Researcher: The target is a bacterial NusG-like N-terminal domain-containing protein: MSEQVHGTAAFAWYALRTKHQHEKSVTNVLAEKGFEVLCPTYAEVHRWKDRKKEVTLPLFPGYLFFANGLERKVDLLSTPGVCAIVSFGNTPALVPQSEIEAIQLAMLSSRVMGPHPFLKEGDRVRLRSGPLAGIEGILQKRKDGYRLVLSIELLGRSVAVEVEQSDIHRGLN

The starting nanobody, numbered sequentially along its chain, is: QVQLQESGGGLVQPGGSLRLSCAASGTNFVVYVTGWYRQAPGKERELVASITKQGNTNYAESVEGRFTISRDNVKNTLYLQMNSLKPEDTAMYYCRDVQYSSWGQGTQVTVSS

Predicted complex (target, then binder):
């Protein structure tokens, strides 16, 4: 089968804790240093009377994710705004690749997204069609539509992405 | 800042093929989830295909089986191979990365006899 699942250091995801409101700046600095980093974001519209403006906010305030780079741990931790590598004791904790990929695909979908209280249990589904096909999450029916809740279990954090009924096919097959 | 440049569009007949390219430039090459979008006249921009650095792909239903997204991590280039083109594929095509939301100028694909 594919060699891509052999577990090389090139595909290990971790989380960094950052100073309050430093997520974007830390992401930019680490990216310039050559780290593989991801700061998931969503758009929010300003509610001023005379104009609308879209503001980009972090989906996981106080956190960002990085792939590999533990051999450069001192460089990571010395970056202004970095507080810690999220760890179990002294061992950096892995974030499952499937959780990261779900967030990444949701961001590309252009669907409305936002933070959601951590949700561990519920109606778990896999989307069958649309820009989010193949993503698993917990489905919530709301009065004006559906949301899929995606979680990063390590952090106890979730996000919601709006989905259409046509994206959903009942039952995983 | 990362800048994405699309190329490879053109005029083709129905049933033809084109290969679009998206090159990243700038001082920063941390570009790991990318997608191709298209915008037909009078329509909203839609995601056509996406690929992660690990090679996992996703396709819009309207193009599945006809389009193939791929990436060359050495050249830092994203490709969209478009086969069996139809008039409804006519659109301006754009590439985008999740971390850098600027849109480029795009590349025009026109499918007509």
């Amino acid at each position: 089968m594919s060699e891509q699942v052999h577990g090389t250091a090139a595909f290990a995801w971790y989380a960094l804790r950052t100073k309050h409101q430093h997520e974007k700046s830390v992401t930019n600095v680490l990216a310039e240093k050559g780290f593989e980093v991801l700061c998931p974001t969503y758009a929010e519209v300003h509610r001023w009377k005379d104009r609308k403006k879209e503001v980009t906010l972090p989906l996981f305030p106080g956190y960002l994710f990085f792939a590999n780079g533990l051999e450069r741990k001192v460089d990571l931790l010395s970056t202004p705004g970095v507080c810690a590598i999220v760890s179990f004791g002294n061992t950096p904790a892995l974030v499952p690749q499937s959780e990261i990929e779900a967030i990444q695909l949701a961001m590309l979908s252009s669907r409305v997204m936002g933070p959601h209280p951590f949700l561990k249990e519920g109606d778990r589904v896999r989307l069958r069609s649309g820009p989010l096909a193949g993503i698993e999450g917990i489905l919530q029916k709301r009065k004006d539509g559906y949301r899929l809740v995606l979680s990063i279990e390590l952090l106890g954090r979730s996000v919601a992405v709006e989905v259409e009924q046509s994206d959903i096919h009942r039952g995983l097959n | 800042q990362v800048q994405l440049q699309e190329s490879g569009g053109g005029l083709v007949q129905p049933g033809g093929s084109l290969r679009l390219s998206c090159a990243a430039s700038g001082t920063n090459f941390v570009v790991y989830v990318t997608g191709w979008y298209r915008q037909a006249p009078g329509k909203e921009r839609e995601l056509v295909a996406s690929i992660t650095k690990q090679g996992n792909t996703n396709y819009a239903e309207s193009v599945e089986g006809r389009f193939t997204i791929s990436r060359d991590n050495v050249k830092n280039t994203l490709y969209l191979q478009m086969n069996s083109l139809k008039p409804e594929d006519t659109a301006m095509y754009y590439c985008r990365d999740v971390q850098y939301s600027s849109w480029g100028q795009g590349t025009q694909v026109t499918v007509s006899s």

Modeller: Every structure and outcome here is a model's prediction, untested by experiment.

Researcher: The first step is V30→A + N56→R in the binder. V30, in CDR1, has no lasting contact, while N56, in CDR2, hydrogen-bonds to target E101. What happens?

Modeller: Computed binding goes up, and this becomes the template for further mutations. A30 stays free and R56 only grazes target E101 and G134, but the pose shifts and binder V31 settles against target E36. That repositioning may help, though neither mutation can be credited alone.

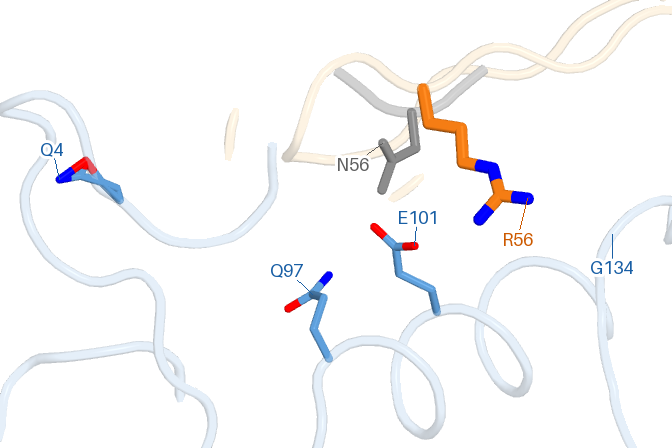
N56→R near target Q97, E101 and G134, with the old side chain gray, the new orange and target residues blue. Only one of the repeated predictions is pictured each time, with dashes for its possible hydrogen bonds; the description keeps to bonds found in a majority of the models.

Researcher: Next is Q54→S + Q99→L. In CDR2, Q54 rests on target F11; in CDR3, Q99 touches target L38 and hydrogen-bonds to the C39 backbone.

Modeller: Computed binding goes down. S54 hydrogen-bonds to target Q97 and E101, but L99 holds nothing steadily. The lost contacts may outweigh the new ones.

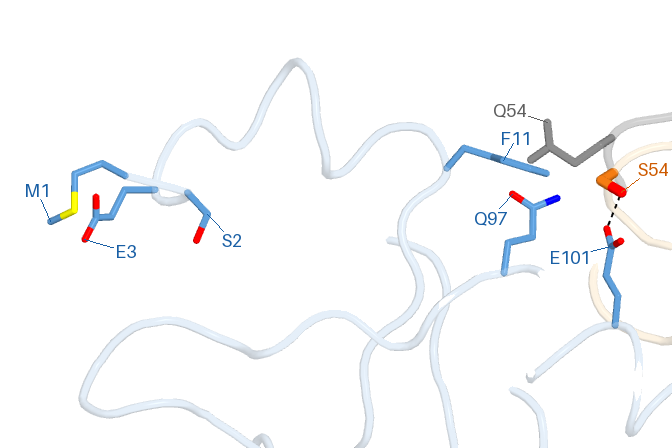
Q54→S beside target F11, Q97 and E101.

Researcher: What about V31→R, where the CDR1 valine lies against target E36?

Modeller: Computed binding is essentially unchanged, so the template keeps valine. Arginine still touches target E36 and adds a hydrogen bond to the G34 backbone, for no evident benefit.

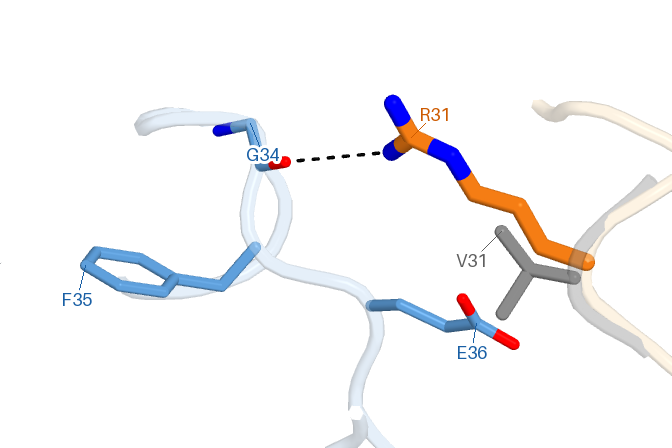
V31→R beside target G34, F35 and E36.

Researcher: And V31→R + Y32→H? Beside V31's contact with target E36, binder Y32 leans on target V37 and hydrogen-bonds to its backbone.

Modeller: Computed binding goes down sharply, and the nanobody cannot be placed reliably. Since V31→R alone is neutral, losing the tyrosine is the likely cause.

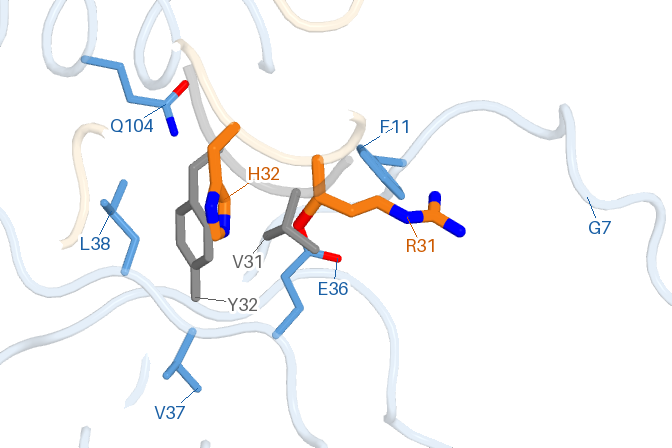
V31→R + Y32→H near target E36, V37 and L38.

Researcher: Y32→F + S50→Y removes the hydroxyl from the tyrosine at target V37 and enlarges a CDR2 serine that just brushes target L105 and L108.

Modeller: That pair sends computed binding far down. F32 touches target E36 and V37 without the hydrogen bond, Y50 meets both leucines, and the pose shifts. Either the missing bond or the added bulk could be responsible.

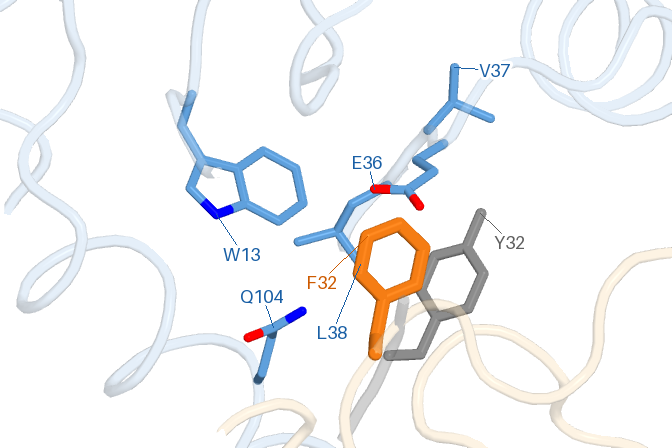
Y32→F beside target E36, V37 and L38.

Researcher: How does V31→K fare, replacing the valine on target E36?

Modeller: Here computed binding goes down. Lysine touches target E36 and bonds to the G34 backbone just as the harmless arginine does, so the contacts don't explain the difference.

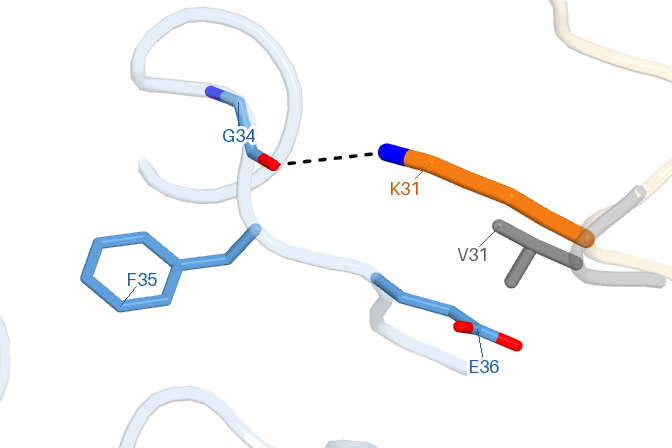
V31→K beside target G34, F35 and E36.

Researcher: Then G35→D + Q54→N. G35, in CDR1, skims target L108, and binder Q54 lies on target F11.

Modeller: Computed binding goes down steeply, with no trustworthy pose. A charge beside a hydrophobic leucine is plausibly costly, but the shortened residue 54 may contribute.

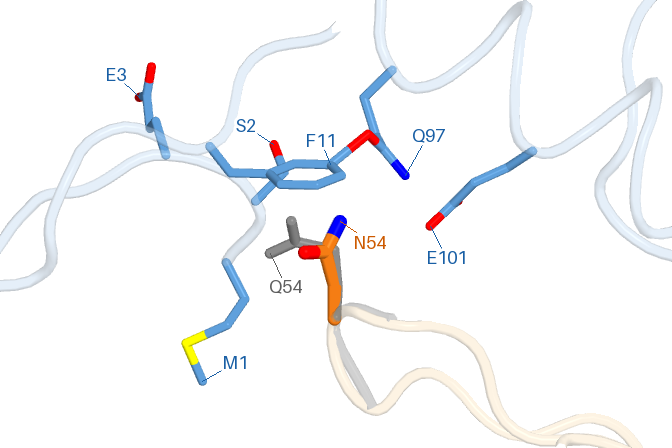
Q54→N laid onto the template's pose, near target F11, Q97 and E101.

Researcher: What of V31→H + V98→W? V31 meets target E36, and V98, in CDR3, nestles against target Q104, M107 and L108.

Modeller: Down goes computed binding, although contacts grow. H31 adds target F11 and a hydrogen bond to E36, W98 adds target L38, and binder L47 reaches target S109. The contacts alone don't account for the loss.

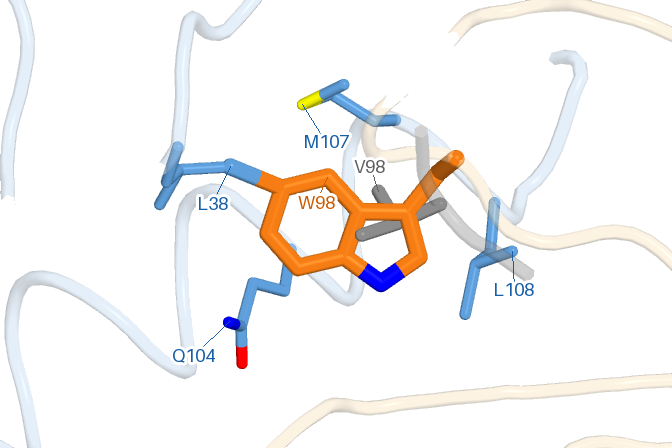
V98→W among target L38, Q104, M107 and L108.

Researcher: Y32→H + Q54→L replaces the tyrosine bonded to target V37 and the glutamine on target F11.

Modeller: Computed binding goes down. H32 bonds to target E36 instead, L54 only skirts target Q97 and E101, and binder R56 comes close to target R126. Both the lost contacts and repulsion between those arginines may matter.

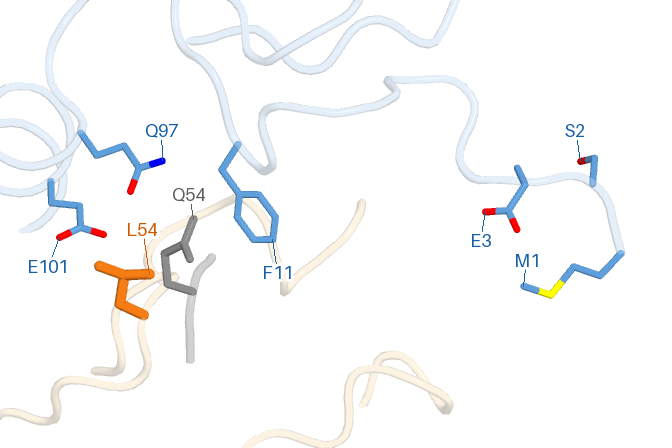
Q54→L near target F11, Q97 and E101.

Researcher: And V31→N + S50→I, changing the valine on target E36 and the serine at the edge of target L105 and L108?

Modeller: With these, computed binding goes down. N31 keeps the E36 contact and I50 presses on both leucines, while framework L47 leaves target L108 for P131. Bulk at binder position 50 may disturb its neighbours' fit.

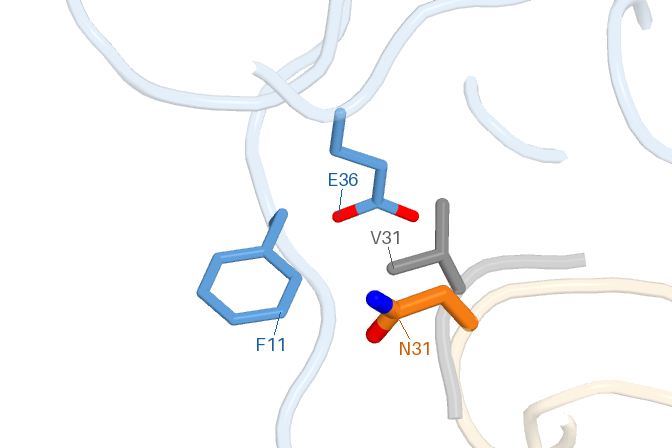
V31→N beside target F11 and E36.

Researcher: Y100→E changes a CDR3 residue with no persistent target contact. Does it matter?

Modeller: It does: computed binding goes down. The glutamate finds no steady partner either, but the pose shifts, suggesting an indirect effect, perhaps through loop shape.

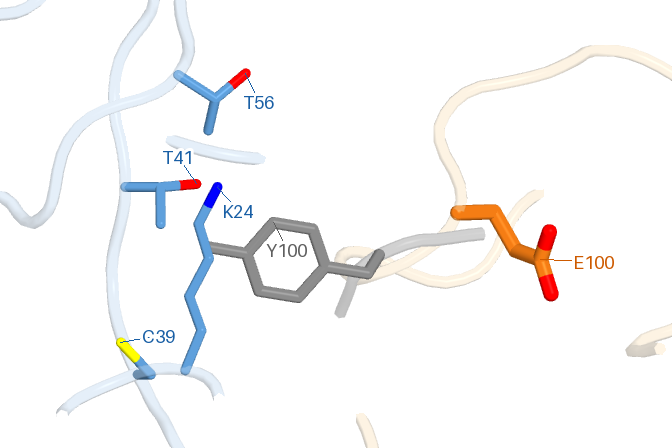
Y100→E with target K24, C39, T41 and T56.

Researcher: Now N58→M + Y100→L. N58, in CDR2, hydrogen-bonds to the backbone of target A133; binder Y100 has no regular partner.

Modeller: Computed binding goes a long way down, and no dependable pose emerges. Methionine cannot replace the amide's hydrogen bond, but position 100 is also sensitive, so the cause is unresolved.

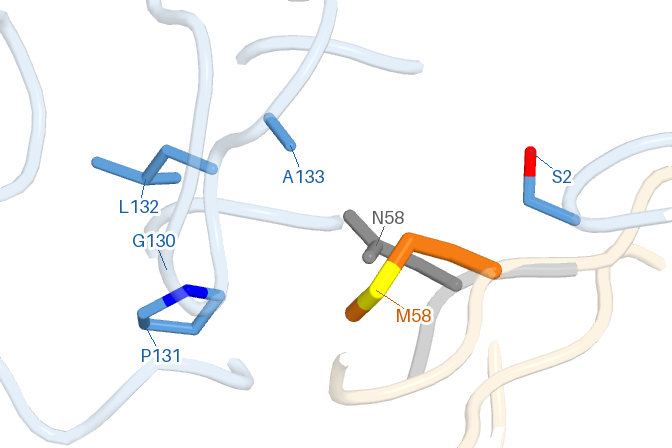
N58→M near target G130, P131 and A133.

Researcher: What about V33→A? This CDR1 valine touches target Q104, L105 and L108, and its backbone hydrogen-bonds to Q104.

Modeller: Computed binding goes up greatly, making this the template. A33 keeps both interactions with target Q104 but releases the leucines, and binder L47 also leaves L108. Binder Y32 gains a hydrogen bond to target E36, while binder N58 gains one to the target's G130 backbone and touches P131. The smaller side chain probably lets the surrounding loops seat better.

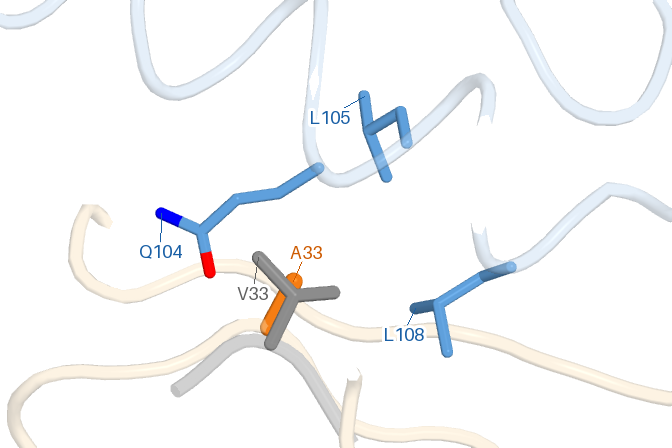
V33→A beside target Q104, L105 and L108.

Researcher: Next, N28→K + G35→P in CDR1. N28 lightly touches target E36, as G35 does target L108.

Modeller: Computed binding goes down heavily, leaving the pose uncertain. Proline may distort the backbone at position 35, though the lysine's share is unknown.

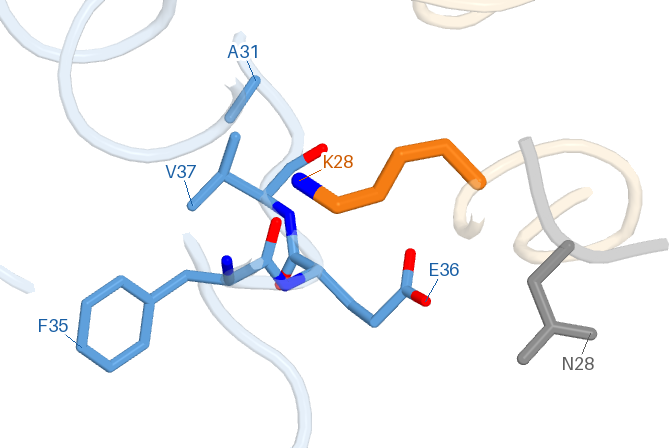
N28→K laid onto the template's pose, near target F35, E36 and V37.

Researcher: N58→Q lengthens the asparagine that now rests on target P131 and bonds to the G130 and A133 backbones.

Modeller: That takes computed binding down. Glutamine keeps only the bond to target A133, so its extra carbon apparently spoils the fit to this loop.

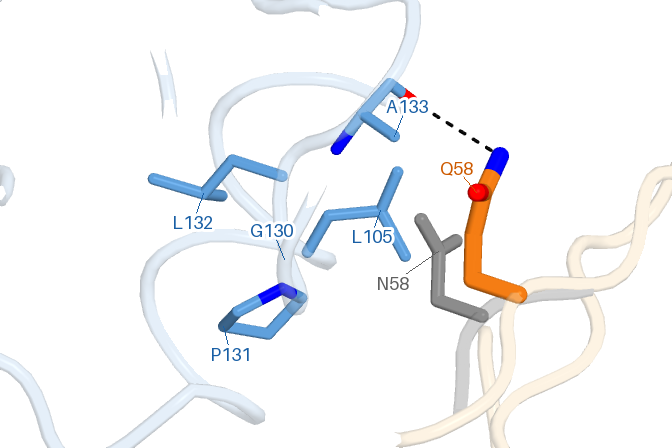
N58→Q beside target G130, P131 and A133.

Researcher: And A33→D, where alanine touches target Q104 and bonds to it through the backbone?

Modeller: Computed binding goes down drastically, with no credible placement. A site that favors alanine over valine probably has little room for aspartate or the water its charge needs.

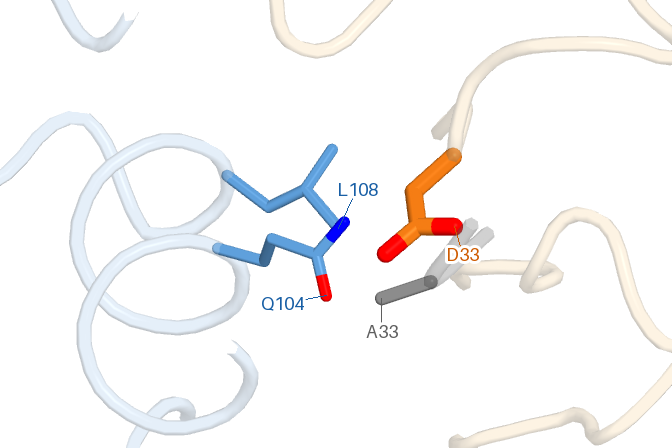
A33→D near target Q104 and L108.

Researcher: What does K53→G + S101→E do? K53, in CDR2, lies on target F11, and S101, in CDR3, has no stable contact.

Modeller: Computed binding goes up, and both mutations join the template. G53 makes no steady contact, and the binder's new E101 only grazes target T56. However, binder V31 gains a backbone hydrogen bond to target Q104, and binder Q54 meets target Q97. Removing the lysine may let the loops settle, but the two effects aren't separated.

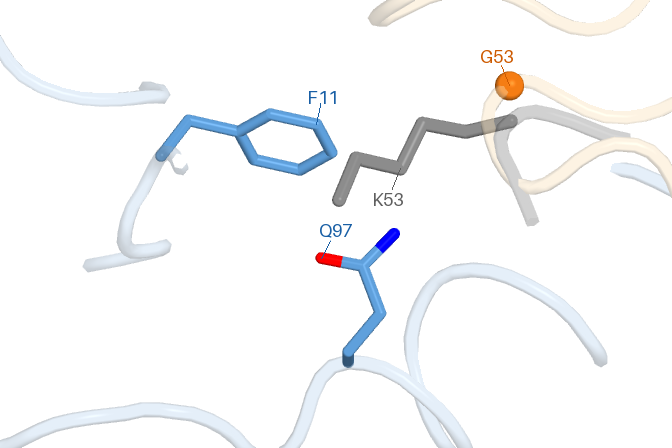
K53→G near target F11 and Q97.

Researcher: Which design is best overall?

Modeller: The one carrying V30→A + V33→A + K53→G + N56→R + S101→E. Its computed binding is far above the start's, and its interface is confidently predicted: QVQLQESGGGLVQPGGSLRLSCAASGTNFAVYATGWYRQAPGKERELVASITGQGRTNYAESVEGRFTISRDNVKNTLYLQMNSLKPEDTAMYYCRDVQYESWGQGTQVTVSS

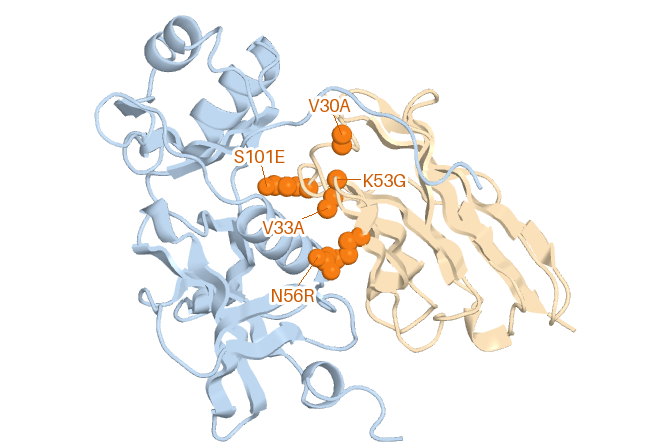
The final complex, with the target pale blue, the binder pale orange and side chains that differ from the start as orange spheres.

Researcher: So what does this target want from a binder?

Modeller: The predictions favor a CDR1 spanning the target's E36–V37 strand and Q104 helix. Binder Y32 supplies a ring and hydrogen bonds to the strand, helped by N28 and V31, while a small, uncharged alanine suits position 33 against target Q104.

In CDR2, they favor asparagine's short amide at 58, beside target P131, although its backbone bonds aren't seen in the final complex. Target E101 takes a hydrogen bond from binder T52 and a salt bridge from R56, and binder Q54 rests on target Q97. Framework Y37 and CDR3's compact, hydrophobic V98 cover target L108.

On the binder, the predictions disfavor aspartate at 33, glutamine at 58, lysine at 31 and glutamate at 100. Paired mutations also argue, less certainly, against replacing Y32 or G35 and against enlarging S50 or V98. Extra contacts alone don't raise computed binding; how well the loops seat together seems to matter more.